A binder for this site on a bacterial ArsR/SmtB family metalloregulator faces a mixed chemical problem. Helices present greasy leucines beside lysine and arginine, while neighbouring loops offer small polar side chains and backbone groups. One antibody surface has to accommodate them all.

Target sequence: MHRVSVGLHEIFQALSDPTRIRIVQLLLNSSTPLCLCDFAEALSEPEYKLSRHIKLLRGAGLLSAEREGKWIYHSLVKEEKYIKSVMKSIELFPVSAPSSGDLLRLNKRIARRSGGKCKEVDELKPEKIRNKESRA

Starting antibody Fv: VH: DVQLQESGPSLVKPSQTLSLTCSVTGDSVSKGLYSWIRKFPGNRLEYMGFVLGKTLNDYNPSLKSRISITRDTSKNQYYLDLNSVTTEDTATYYCANNLNMYWGQGTLVTVSA VL: DIVLTQSPATLSVTPGNSVSLSCRASQSIDDELHWYQQKSHESPRLLIKYAKTLESGIPSRFSGSGSGTDFTLSINSVETEDFGMYFCQQAYNFISTFGGGTKLEIK

Co-folded model of the target and the binder:
Amino acid sequence: MHRVSVGLHEIFQALSDPTRIRIVQLLLNSSTPLCLCDFAEALSEPEYKLSRHIKLLRGAGLLSAEREGKWIYHSLVKEEKYIKSVMKSIELFPVSAPSSGDLLRLNKRIARRSGGKCKEVDELKPEKIRNKESRA
Amino acid sequence: DVQLQESGPSLVKPSQTLSLTCSVTGDSVSKGLYSWIRKFPGNRLEYMGFVLGKTLNDYNPSLKSRISITRDTSKNQYYLDLNSVTTEDTATYYCANNLNMYWGQGTLVTVSA
Amino acid sequence: DIVLTQSPATLSVTPGNSVSLSCRASQSIDDELHWYQQKSHESPRLLIKYAKTLESGIPSRFSGSGSGTDFTLSINSVETEDFGMYFCQQAYNFISTFGGGTKLEIK
């Protein structure tokens, strides 16, 4: 039962990073699930840098994913009491820079998003470009 | 389908505090951006300020010393307090969800002795 | 503060003719400009978002153009229901600003 057992230290290790805290704060303050391009716009970071952070959060059982068309949307896992308590602590912490900037940029991006769909990044497609550049 | 409804007094005396409530249905005030906007006689619109998410807010600099926008997530409401009003604060006040640009119906507040 | 200057202040038109309304920003706001219609005793109604995108349910005779500092709302073949006030709003800043409005009235 590998996917049901995550140690408490692994949860805190996954959250022991400024970028991963910012990702969680975006999800705590969003009324919709978010895709990789949403995180990239909000954090002003390339998708390839964020993909690893999202994987680490999912591996710790903190994020869930749902496919809608060609897009994968992420939400916080809130079913377990201990996860809810950890998320509550992050939620109660005052929002300041850089997270306040992240929230403002996310708000603008969500406002543009029609029908809940994520838009493609004009210059980059995540998987194709990431695979090419990783060879360099 | 977010719905917004303003409520509060229609008449306020000069020097008092104007206090309005926006009741929100169809979404949570702790998620997304919610604002107050007013329209003066003569059709001038002024963006007053917003709340975003659980803790972020900001105000129009022209009002900064007099304005407070707060929220109560348990009631799914957010509030406008405008201190030390004058007759120049007579306006129709709107609450709005800024992301989707949905507006309440507006409430006229007259500031008069 | 980003100042939006709308011109003309009043525009008289015979139904069936076409018009253009101007909104000029004091600095570049990219495409972050919205257009609203407001009739007496009603809430503002979003027409065009992000300079050019027609809002769902708005007649196709409305269109928007421009970017940067100069923006135009066009109404092809004005109908009697189109008379009223028109406002632009910049959303470049979260503390946004509105133009002074253009009154569209029957000639």
């Amino acid at each position: 039962m590998h996917r049901v057992s995550v140690g408490l230290h692994e949860i805190f290790q996954a959250l022991s990073d400024p970028t991963r805290i910012r990702i969680v704060q975006l999800l705590l303050n969003s009324s919709t699930p978010l895709c990789l391009c949403d995180f990239a716009e909000a954090l002003s970071e390339p998708e390839y840098k964020l993909s690893r952070h999202i994987k680490l959060l999912r591996g710790a059982g903190l994020l869930s994913a749902e496919r809608e068309g060609k897009w994968i949307y992420h939400s916080l896992v809130k079913e377990e009491k201990y996860i809810k308590s950890v998320m509550k602590s992050i939620e109660l912490f005052p929002v300041s820079a850089p997270s306040s900037g992240d929230l403002l940029r996310l708000n603008k991006r969500i406002a543009r998003r029609s029908g809940g769909k994520c838009k493609e990044v004009d210059e980059l497609k995540p998987e194709k470009i990431r695979n090419k550049e990783s060879r360099a | 389908d977010v719905q917004l409804q303003e409520s509060g007094p229609s008449l306020v005396k000069p020097s008092q505090t104007l206090s309005l409530t926006c009741s929100v249905t169809g979404d949570s005030v702790s998620k997304g951006l919610y604002s107050w906007i007013r329209k003066f006689p003569g059709n001038r619109l002024e963006y007053m300020g917003f709340v975003l998410g659980k803790t972020l807010n900001d105000y129009n600099p022209s009002l900064k010393s007099r304005i407070s926008i707060t929220r109560d997530t348990s009631k799914n409401q957010y509030y406008l307090d405008l201190n030390s009003v004058t007759t120049e604060d007579t306006a129709t006040y709107y609450c709005a969800n800024n992301l989707n640009m949905y507006w309440g119906q507006g409430t006229l507040v007259t500031v008069s002795a | 503060d980003i100042v939006l200057t709308q011109s003309p202040a009043t525009l008289s038109v015979t139904p069936g003719n076409s018009v253009s309304l101007s909104c000029r920003a004091s600095q570049s706001i990219d495409d972050e400009l919205h257009w609203y219609q407001q009739k007496s005793h009603e809430s503002p109604r979003l027409l065009i978002k992000y300079a050019k995108t027609l809002e769902s349910g708005i007649p196709s005779r409305f269109s928007g153009s421009g970017s940067g500092t100069d923006f135009t709302l066009s109404i092809n073949s004005v109908e009697t229901e189109d008379f009223g006030m028109y406002f632009c709003q910049q959303a470049y800043n979260f503390i946004s600003t509105f133009g002074g409005g253009t009154k569209l009235e029957i000639k």

All structures and binding effects described here come from computation, and none has been measured. H: and L: mark the binder's heavy and light chains, each numbered sequentially, and residues without a prefix belong to the target. Each mutant is built on, and compared with, the best design so far, called the incumbent.

Would H:Leu99 to Thr, in CDR-H3, be considered an affinity-maturing change?

Prediction: No, affinity stays about flat. The leucine packs against Ala111. Threonine keeps that contact, reaches Ile110 and hydrogen-bonds to Asn107. Burying a hydroxyl costs it its water, which may cancel the gain. The starting design remains the incumbent.

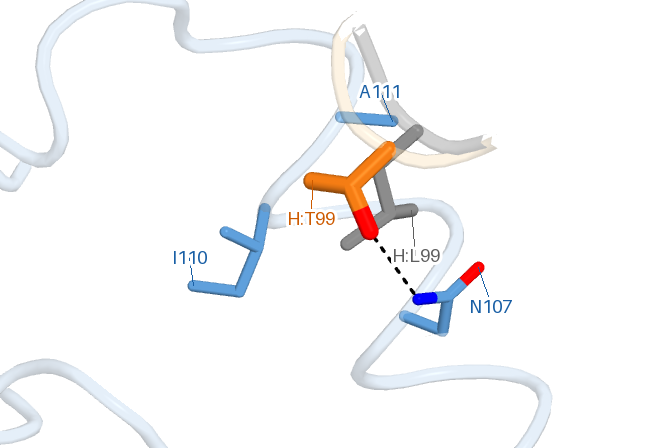
H:Leu99 to Thr near Asn107, Ile110 and Ala111, with the old side chain gray, the new one orange and target residues blue. Here and below, any dashes link polar atoms that lie close in one sampled model; some don't hold up in repeat predictions, and the text doesn't count them.

In which direction do L:Tyr50 to Glu (CDR-L2) and L:Phe94 to Tyr (CDR-L3) shift affinity?

Prediction: Neither; affinity is likely unchanged. L:Glu50 packs against Arg112, as the tyrosine does, and adds a salt bridge to it. L:Tyr94 keeps Leu104 and Lys108 but loses Asn107, while H:Leu99 picks up Lys108. Exposed salt bridges compete with water and often add little. Neither mutation is kept.

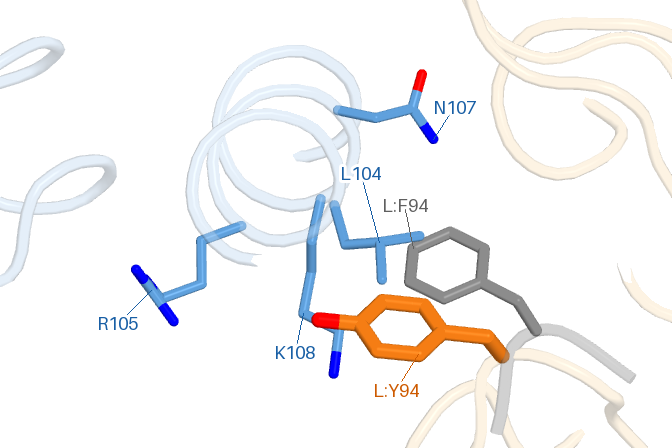
L:Phe94 to Tyr beside Leu104, Arg105, Asn107 and Lys108.

Do H:Leu52 to His (CDR-H2) and L:Tyr50 to Ser leave binding intact?

Prediction: No, they impair it. In the incumbent, H:Leu52 lies against Leu103, Leu104 and Asn107, and L:Tyr50 against Arg112. The mutant has no reliable pose, so its contacts are unknown. Histidine may be too polar for the leucines, or serine too short for the arginine. Both are dropped.

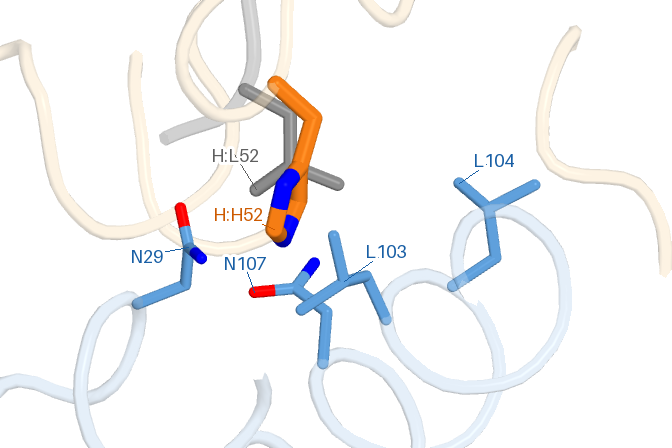
H:Leu52 to His with Asn29, Leu103, Leu104 and Asn107.

What impact do L:Glu55 to Met (CDR-L2) and L:Ala91 to Val (CDR-L3) have on binding strength?

Prediction: Binding strength increases. Neither residue at L:55 holds a steady target contact, and both at L:91 only graze Lys108. The pose shifts, however. H:Thr55 and L:Lys49 gain hydrogen bonds to the backbone of Val95 and Ala111 respectively, L:Asp30 meets Lys128, and H:Lys54 loses its backbone hydrogen bond to Asn29. The benefit seems indirect and cannot be assigned to either mutation. This mutant becomes the incumbent.

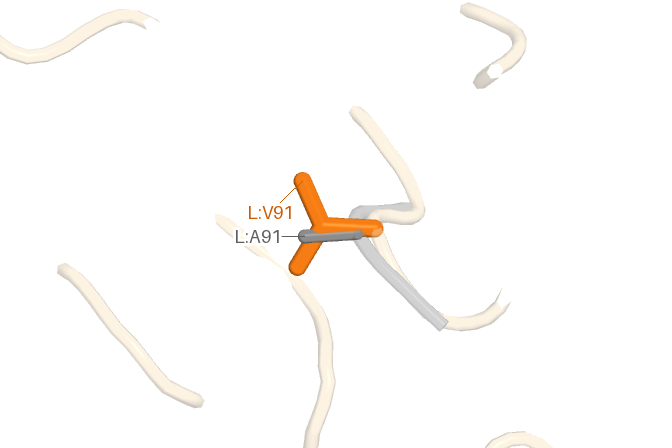
L:Ala91 to Val, with no target residue close enough to be drawn.

Would H:Asp27 to Ser (CDR-H1) with H:Leu56 to Ile (CDR-H2) mature affinity?

Prediction: No, affinity stays roughly level. The aspartate's hydrogen bond to Ser31 dwindles to a faint touch, while H:Lys31 gains packing there. Isoleucine covers Ser100 and Leu103 just as leucine does, unsurprisingly for a similarly greasy isomer. The incumbent stands.

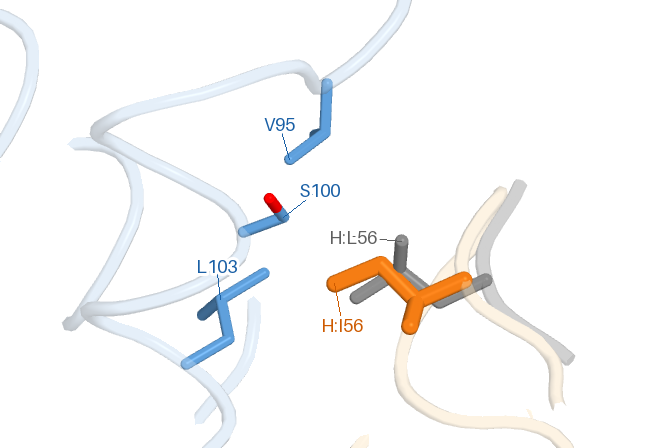
H:Leu56 to Ile near Val95, Ser100 and Leu103.

Which way does affinity move with L:Asp31 to Phe and L:Glu32 to Gln, both in CDR-L1, plus L:Phe94 to Thr?

Prediction: Downward; affinity likely drops. In the incumbent, L:Asp31 forms a salt bridge with Arg112 and packs against Lys125, L:Glu32 pairs with Lys108, and L:Phe94 rests on Leu104 and Lys108. No dependable pose emerges for the mutant. Removing two acids from a basic surface is a plausible cause, though the smaller residue at L:94 may contribute. None is kept.

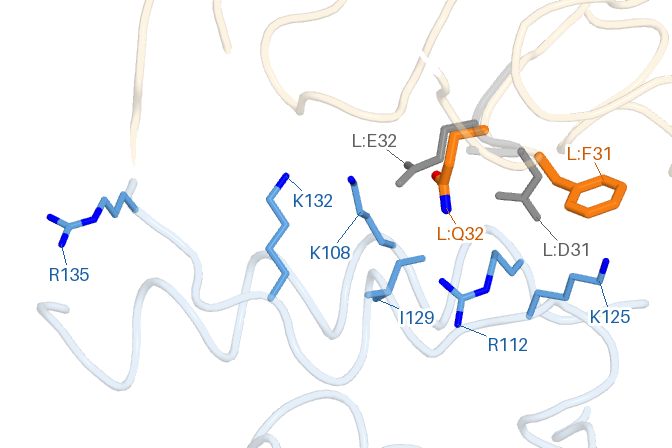
L:Glu32 to Gln and L:Asp31 to Phe, with target residues including Lys108, Arg112 and Lys125.

Does binding stay intact with H:Leu33 to Gln (CDR-H1), L:Asp31 to Asn and L:Tyr92 to Thr (CDR-L3)?

Prediction: No, it is severely impaired. Beforehand, H:Leu33 brushes Asn107, L:Asp31 pairs with Arg112, and L:Tyr92 makes a backbone hydrogen bond to Lys108. Afterwards the binder cannot be placed with confidence. Asparagine has aspartate's shape without its charge and so cannot form the salt bridge, but any of the three mutations could be responsible. All are discarded.

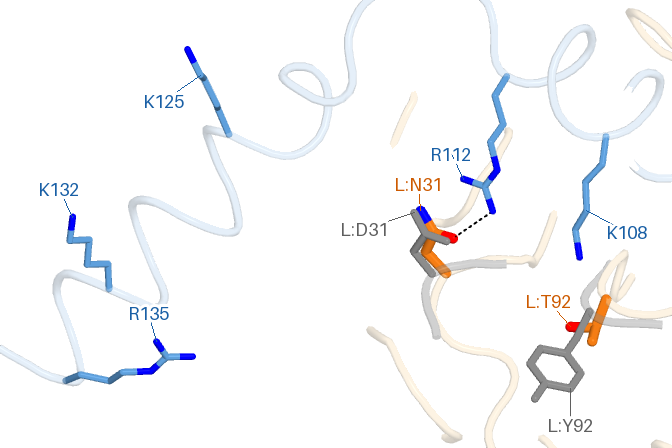
L:Asp31 to Asn and L:Tyr92 to Thr, with target residues including Lys108, Arg112 and Lys125.

How does H:Asp27 to Tyr affect binding strength?

Prediction: Binding strength decreases. Tyrosine preserves the hydrogen bond to Ser31 and adds packing against it. Elsewhere, H:Lys31 bonds to the backbone of Leu28 and H:Thr55 meets Pro94, while L:Asp30 leaves Lys128. These mostly added contacts do not explain the decline. H:Asp27 stays.

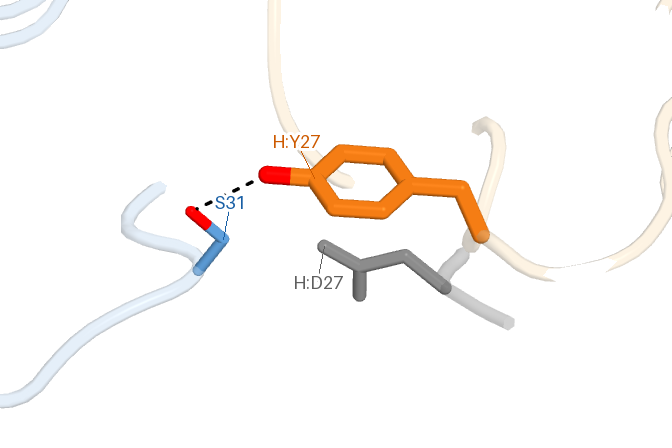
H:Asp27 to Tyr beside Ser31.

Would H:Leu99 to Asp with L:Tyr50 to Asp count as affinity maturation?

Prediction: No, they erode affinity sharply. The leucine lightly touches Asn107, Lys108 and Ala111, and the tyrosine packs against Ala111 and Arg112. The mutant yields no trustworthy pose. Acids might seem suited to this basic helix, and glutamate at L:50 is tolerated in an earlier pair. The shorter aspartate may fail to reach Arg112, or a charge at H:99 may be costly to bury. The incumbent is retained.

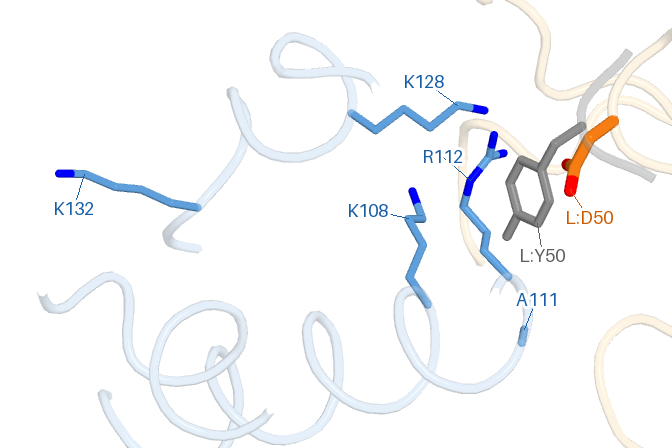
L:Tyr50 to Asp, with target residues including Lys108, Ala111 and Arg112.

In which direction does H:Leu52 to Tyr shift affinity?

Prediction: Neither; affinity is likely about the same. Tyrosine retains the leucine's packing on Leu103 and Leu104, adds Asn107 and hydrogen-bonds to the backbone of Leu103. H:Lys31 gains Ser31, and H:Lys54 recovers its bond to Asn29. The position apparently has room for a ring, but the extra contacts bring no clear advantage. H:Leu52 stays.

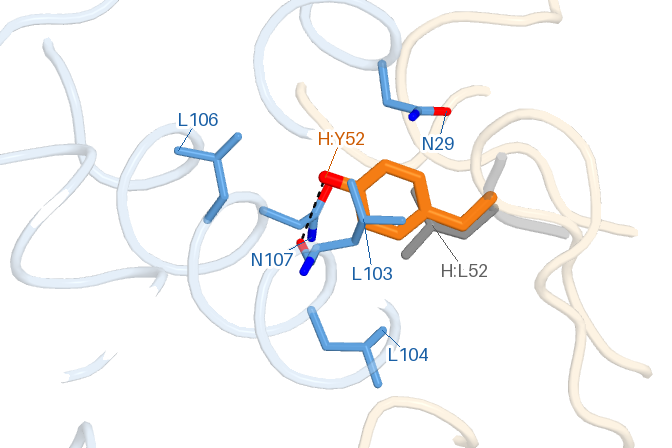
H:Leu52 to Tyr, with target residues including Leu103, Leu104 and Asn107.

Does L:Glu32 to Trp leave binding intact?

Prediction: No, it weakens it. The salt bridge with Lys108 gives way to packing against Lys108 and Arg112, and the pose moves. H:Asp27 and H:Thr55 lose their hydrogen bonds to Ser31 and Val95, H:Lys31 trades Asn29 for Ser31, and H:Lys54 regains its bond to Asn29. Aromatic rings can interact well with cations, yet here a ring seems a poor substitute for the opposite charge. The glutamate is kept.

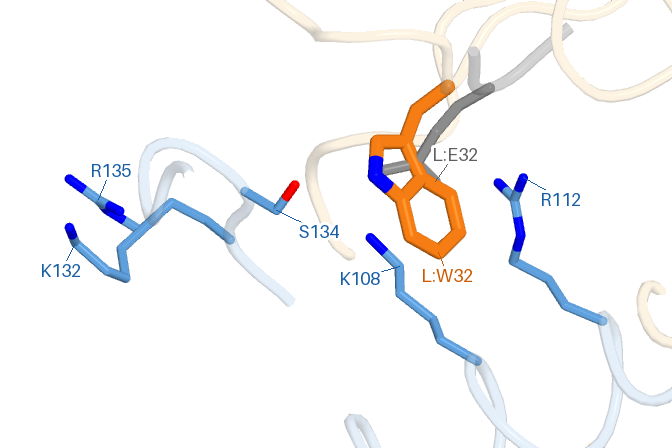
L:Glu32 to Trp, with target residues including Lys108 and Arg112.

What is the impact of H:Lys31 to Leu, in CDR-H1, on binding strength?

Prediction: Binding strength falls. The lysine packs against Asn29 and Ser30, close to the like charge of Lys78. Leucine removes that repulsion and contacts Asn29 and Ser31. H:Lys54 regains its bond to Asn29, but H:Asp27 loses its bond to Ser31. A purely greasy side chain may suit this polar loop poorly. H:Lys31 stays.

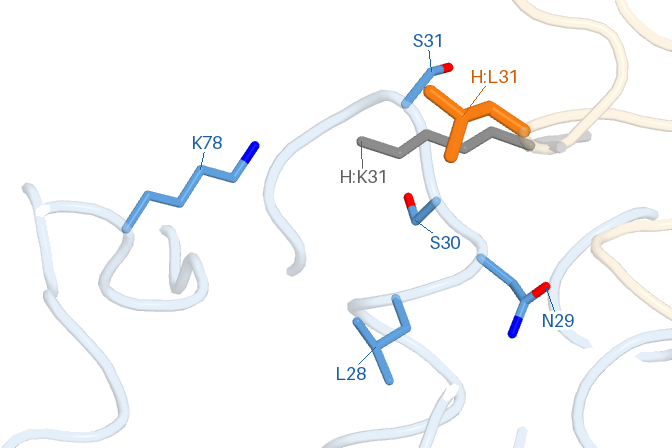
H:Lys31 to Leu with Leu28, Asn29, Ser30, Ser31 and Lys78.

Would H:Lys54 to Arg (CDR-H2), H:Leu99 to Thr and H:Met101 to Phe (CDR-H3) together mature affinity?

Prediction: Yes, they mature it. Where lysine only skims Asn29, Glu91 and Leu92, arginine packs against Glu91 and hydrogen-bonds to its backbone. H:Thr99 replaces loose contacts with a hydrogen bond to Asn107 and packing on Asn107 and Ile110. H:Phe101 settles onto Ala111, which methionine scarcely reaches. H:Lys31 gains Ser31, while H:Thr55 loses its bond to Val95. Firmer contact at all three positions plausibly explains the gain, although the threonine alone is neutral in the starting design. All three enter the incumbent.

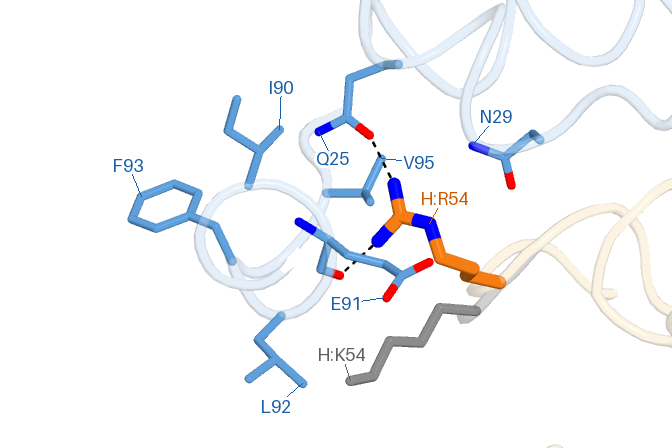
H:Lys54 to Arg, with target residues including Asn29, Glu91 and Leu92.

Which way does L:Phe94 to Lys shift affinity?

Prediction: Upward; affinity likely rises. Phenylalanine packs against Leu104 and Lys108, whereas lysine contacts only Leu104, presumably through its hydrocarbon stem. The contacts do not account for the improvement, especially with a positive charge arriving near a basic helix. The mutation is carried forward.

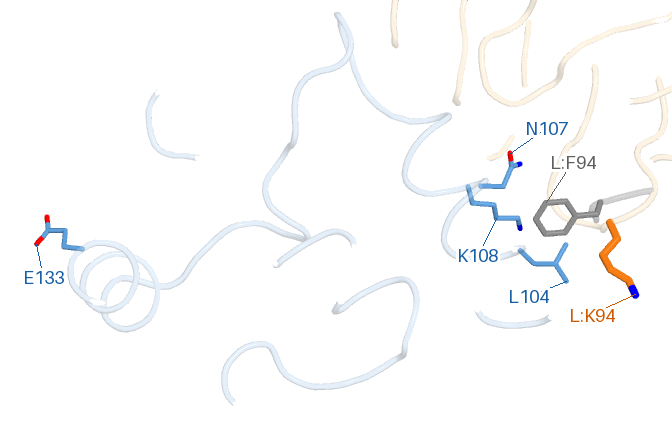
L:Phe94 to Lys with Leu104, Asn107, Lys108 and Glu133.

Do L:Asp31 to Tyr and L:Glu32 to Tyr leave binding intact?

Prediction: No, they impair it greatly. In the incumbent, L:Asp31 pairs with Arg112, and L:Glu32 with both Lys108 and Arg112. L:Tyr31 instead rests on Lys125 and Pro126, and L:Tyr32 makes only glancing contact with the former partners. As with the other substitutions here, lost charge pairing is the likely cost. Both acids stay.

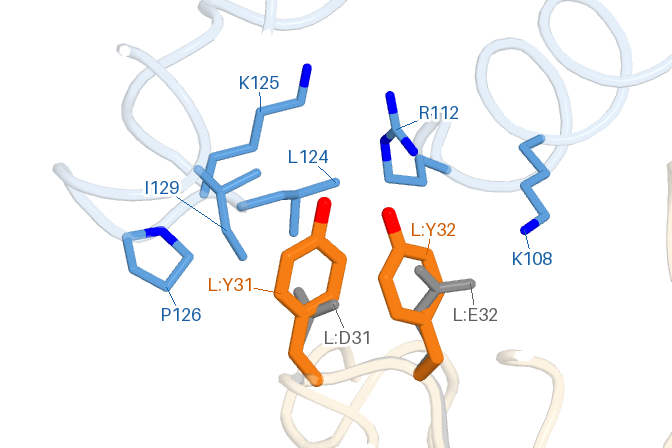
L:Asp31 to Tyr and L:Glu32 to Tyr, with target residues including Lys108, Arg112, Lys125 and Pro126.

What do H:Arg54 to Phe and H:Leu56 to Phe do to binding strength?

Prediction: Binding strength increases. H:Phe54 gives up the arginine's hydrogen bond to Glu91 but still packs there, reaches Leu28 and makes a backbone hydrogen bond to Asn29. H:Phe56 adds Val95 to the leucine's contacts with Ser100 and Leu104. Between them, H:Thr55 gains packing on Leu92 and a bond to the backbone of Phe93, while H:Leu52 loses Asn107. The rings probably cover this largely nonpolar patch more fully, though their shares cannot be separated. This mutant becomes the incumbent.

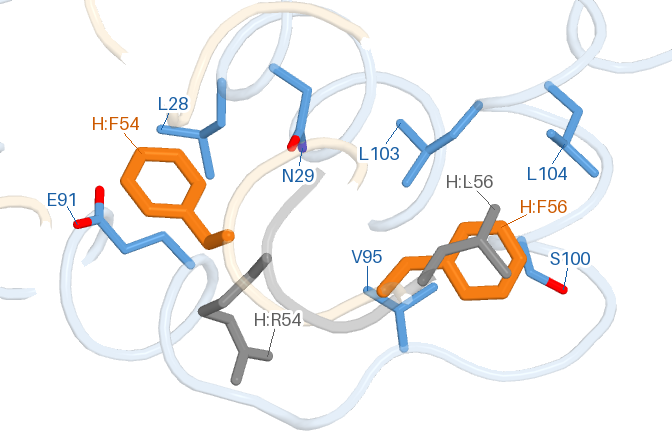
H:Arg54 to Phe and H:Leu56 to Phe, with target residues including Leu28, Glu91, Val95 and Leu104.

Would H:Leu33 to Phe with L:Lys94 to Phe be considered affinity-maturing?

Prediction: No, they erode affinity substantially. Each ring keeps its predecessor's partner, Asn107 for H:33 and Leu104 for L:94. Farther away, H:Lys31 loses Ser31, and H:Thr55 loses Leu92 and its bond to Phe93. Reverting L:94 undoes an earlier predicted gain, and extra bulk at H:33 may disturb the neighbouring loops. Neither is adopted.

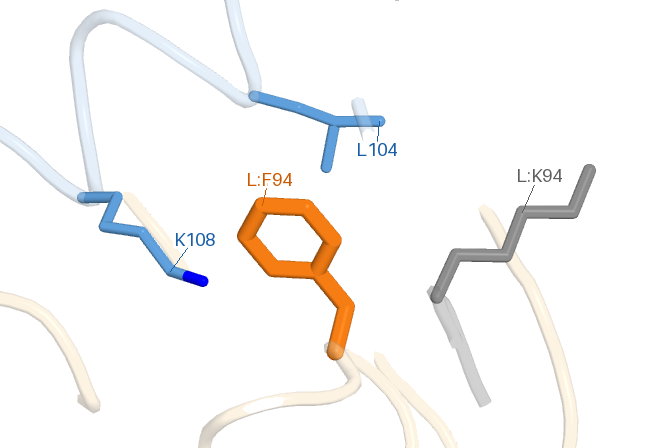
L:Lys94 to Phe beside Leu104 and Lys108.

The best design overall carries H:Lys54 to Phe, H:Leu56 to Phe, H:Leu99 to Thr, H:Met101 to Phe, L:Glu55 to Met, L:Ala91 to Val and L:Phe94 to Lys. It is predicted to bind far better than the starting design, with a confidently modelled interface.

Final sequence: VH: DVQLQESGPSLVKPSQTLSLTCSVTGDSVSKGLYSWIRKFPGNRLEYMGFVLGFTFNDYNPSLKSRISITRDTSKNQYYLDLNSVTTEDTATYYCANNTNFYWGQGTLVTVSA VL: DIVLTQSPATLSVTPGNSVSLSCRASQSIDDELHWYQQKSHESPRLLIKYAKTLMSGIPSRFSGSGSGTDFTLSINSVETEDFGMYFCQQVYNKISTFGGGTKLEIK

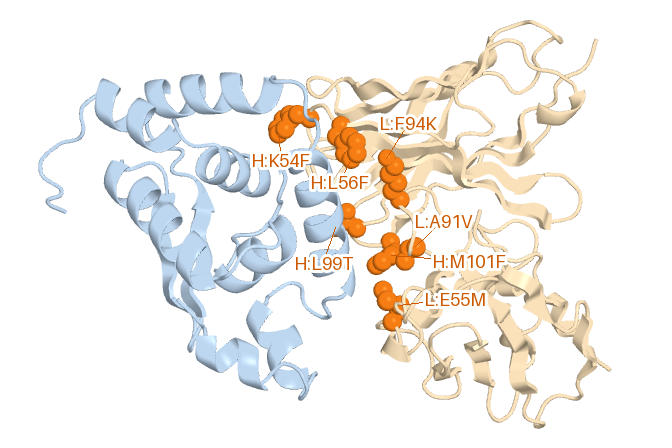
The whole final complex, with the target pale blue, the binder pale orange and side chains that differ from the start as orange spheres.

For this target, the predictions favor acids at L:31 and L:32, facing Arg112 and Lys108; every mutant that removes either fares worse. They also favor a hydrophobic CDR-H2. H:Phe50, H:Leu52, H:Phe54 and H:Phe56 together cover Leu28, Val95, Leu103 and Leu104, while H:Thr55 hydrogen-bonds to the backbone of Phe93 and Val95.

Along the basic helix, the favored design places a small hydroxyl at H:99 against Asn107 and rings at H:101 and L:50 against Ala111. Framework residue L:Lys49 bonds to the target backbone from Ala111 to Arg113, and L:Val91 and L:Tyr92 make backbone hydrogen bonds to Lys108. Lysine is preferred to phenylalanine at L:94, for unclear reasons, and H:Asp27 and H:Lys31 suit the polar loop around Ser31.

The predictions argue against trading the CDR-L1 acids for rings or amides, and against tyrosine at H:27 or leucine at H:31. Histidine at H:52, serine or aspartate at L:50, aspartate at H:99, threonine at L:92 and glutamine or phenylalanine at H:33 also call for caution, although each is tested only alongside other mutations.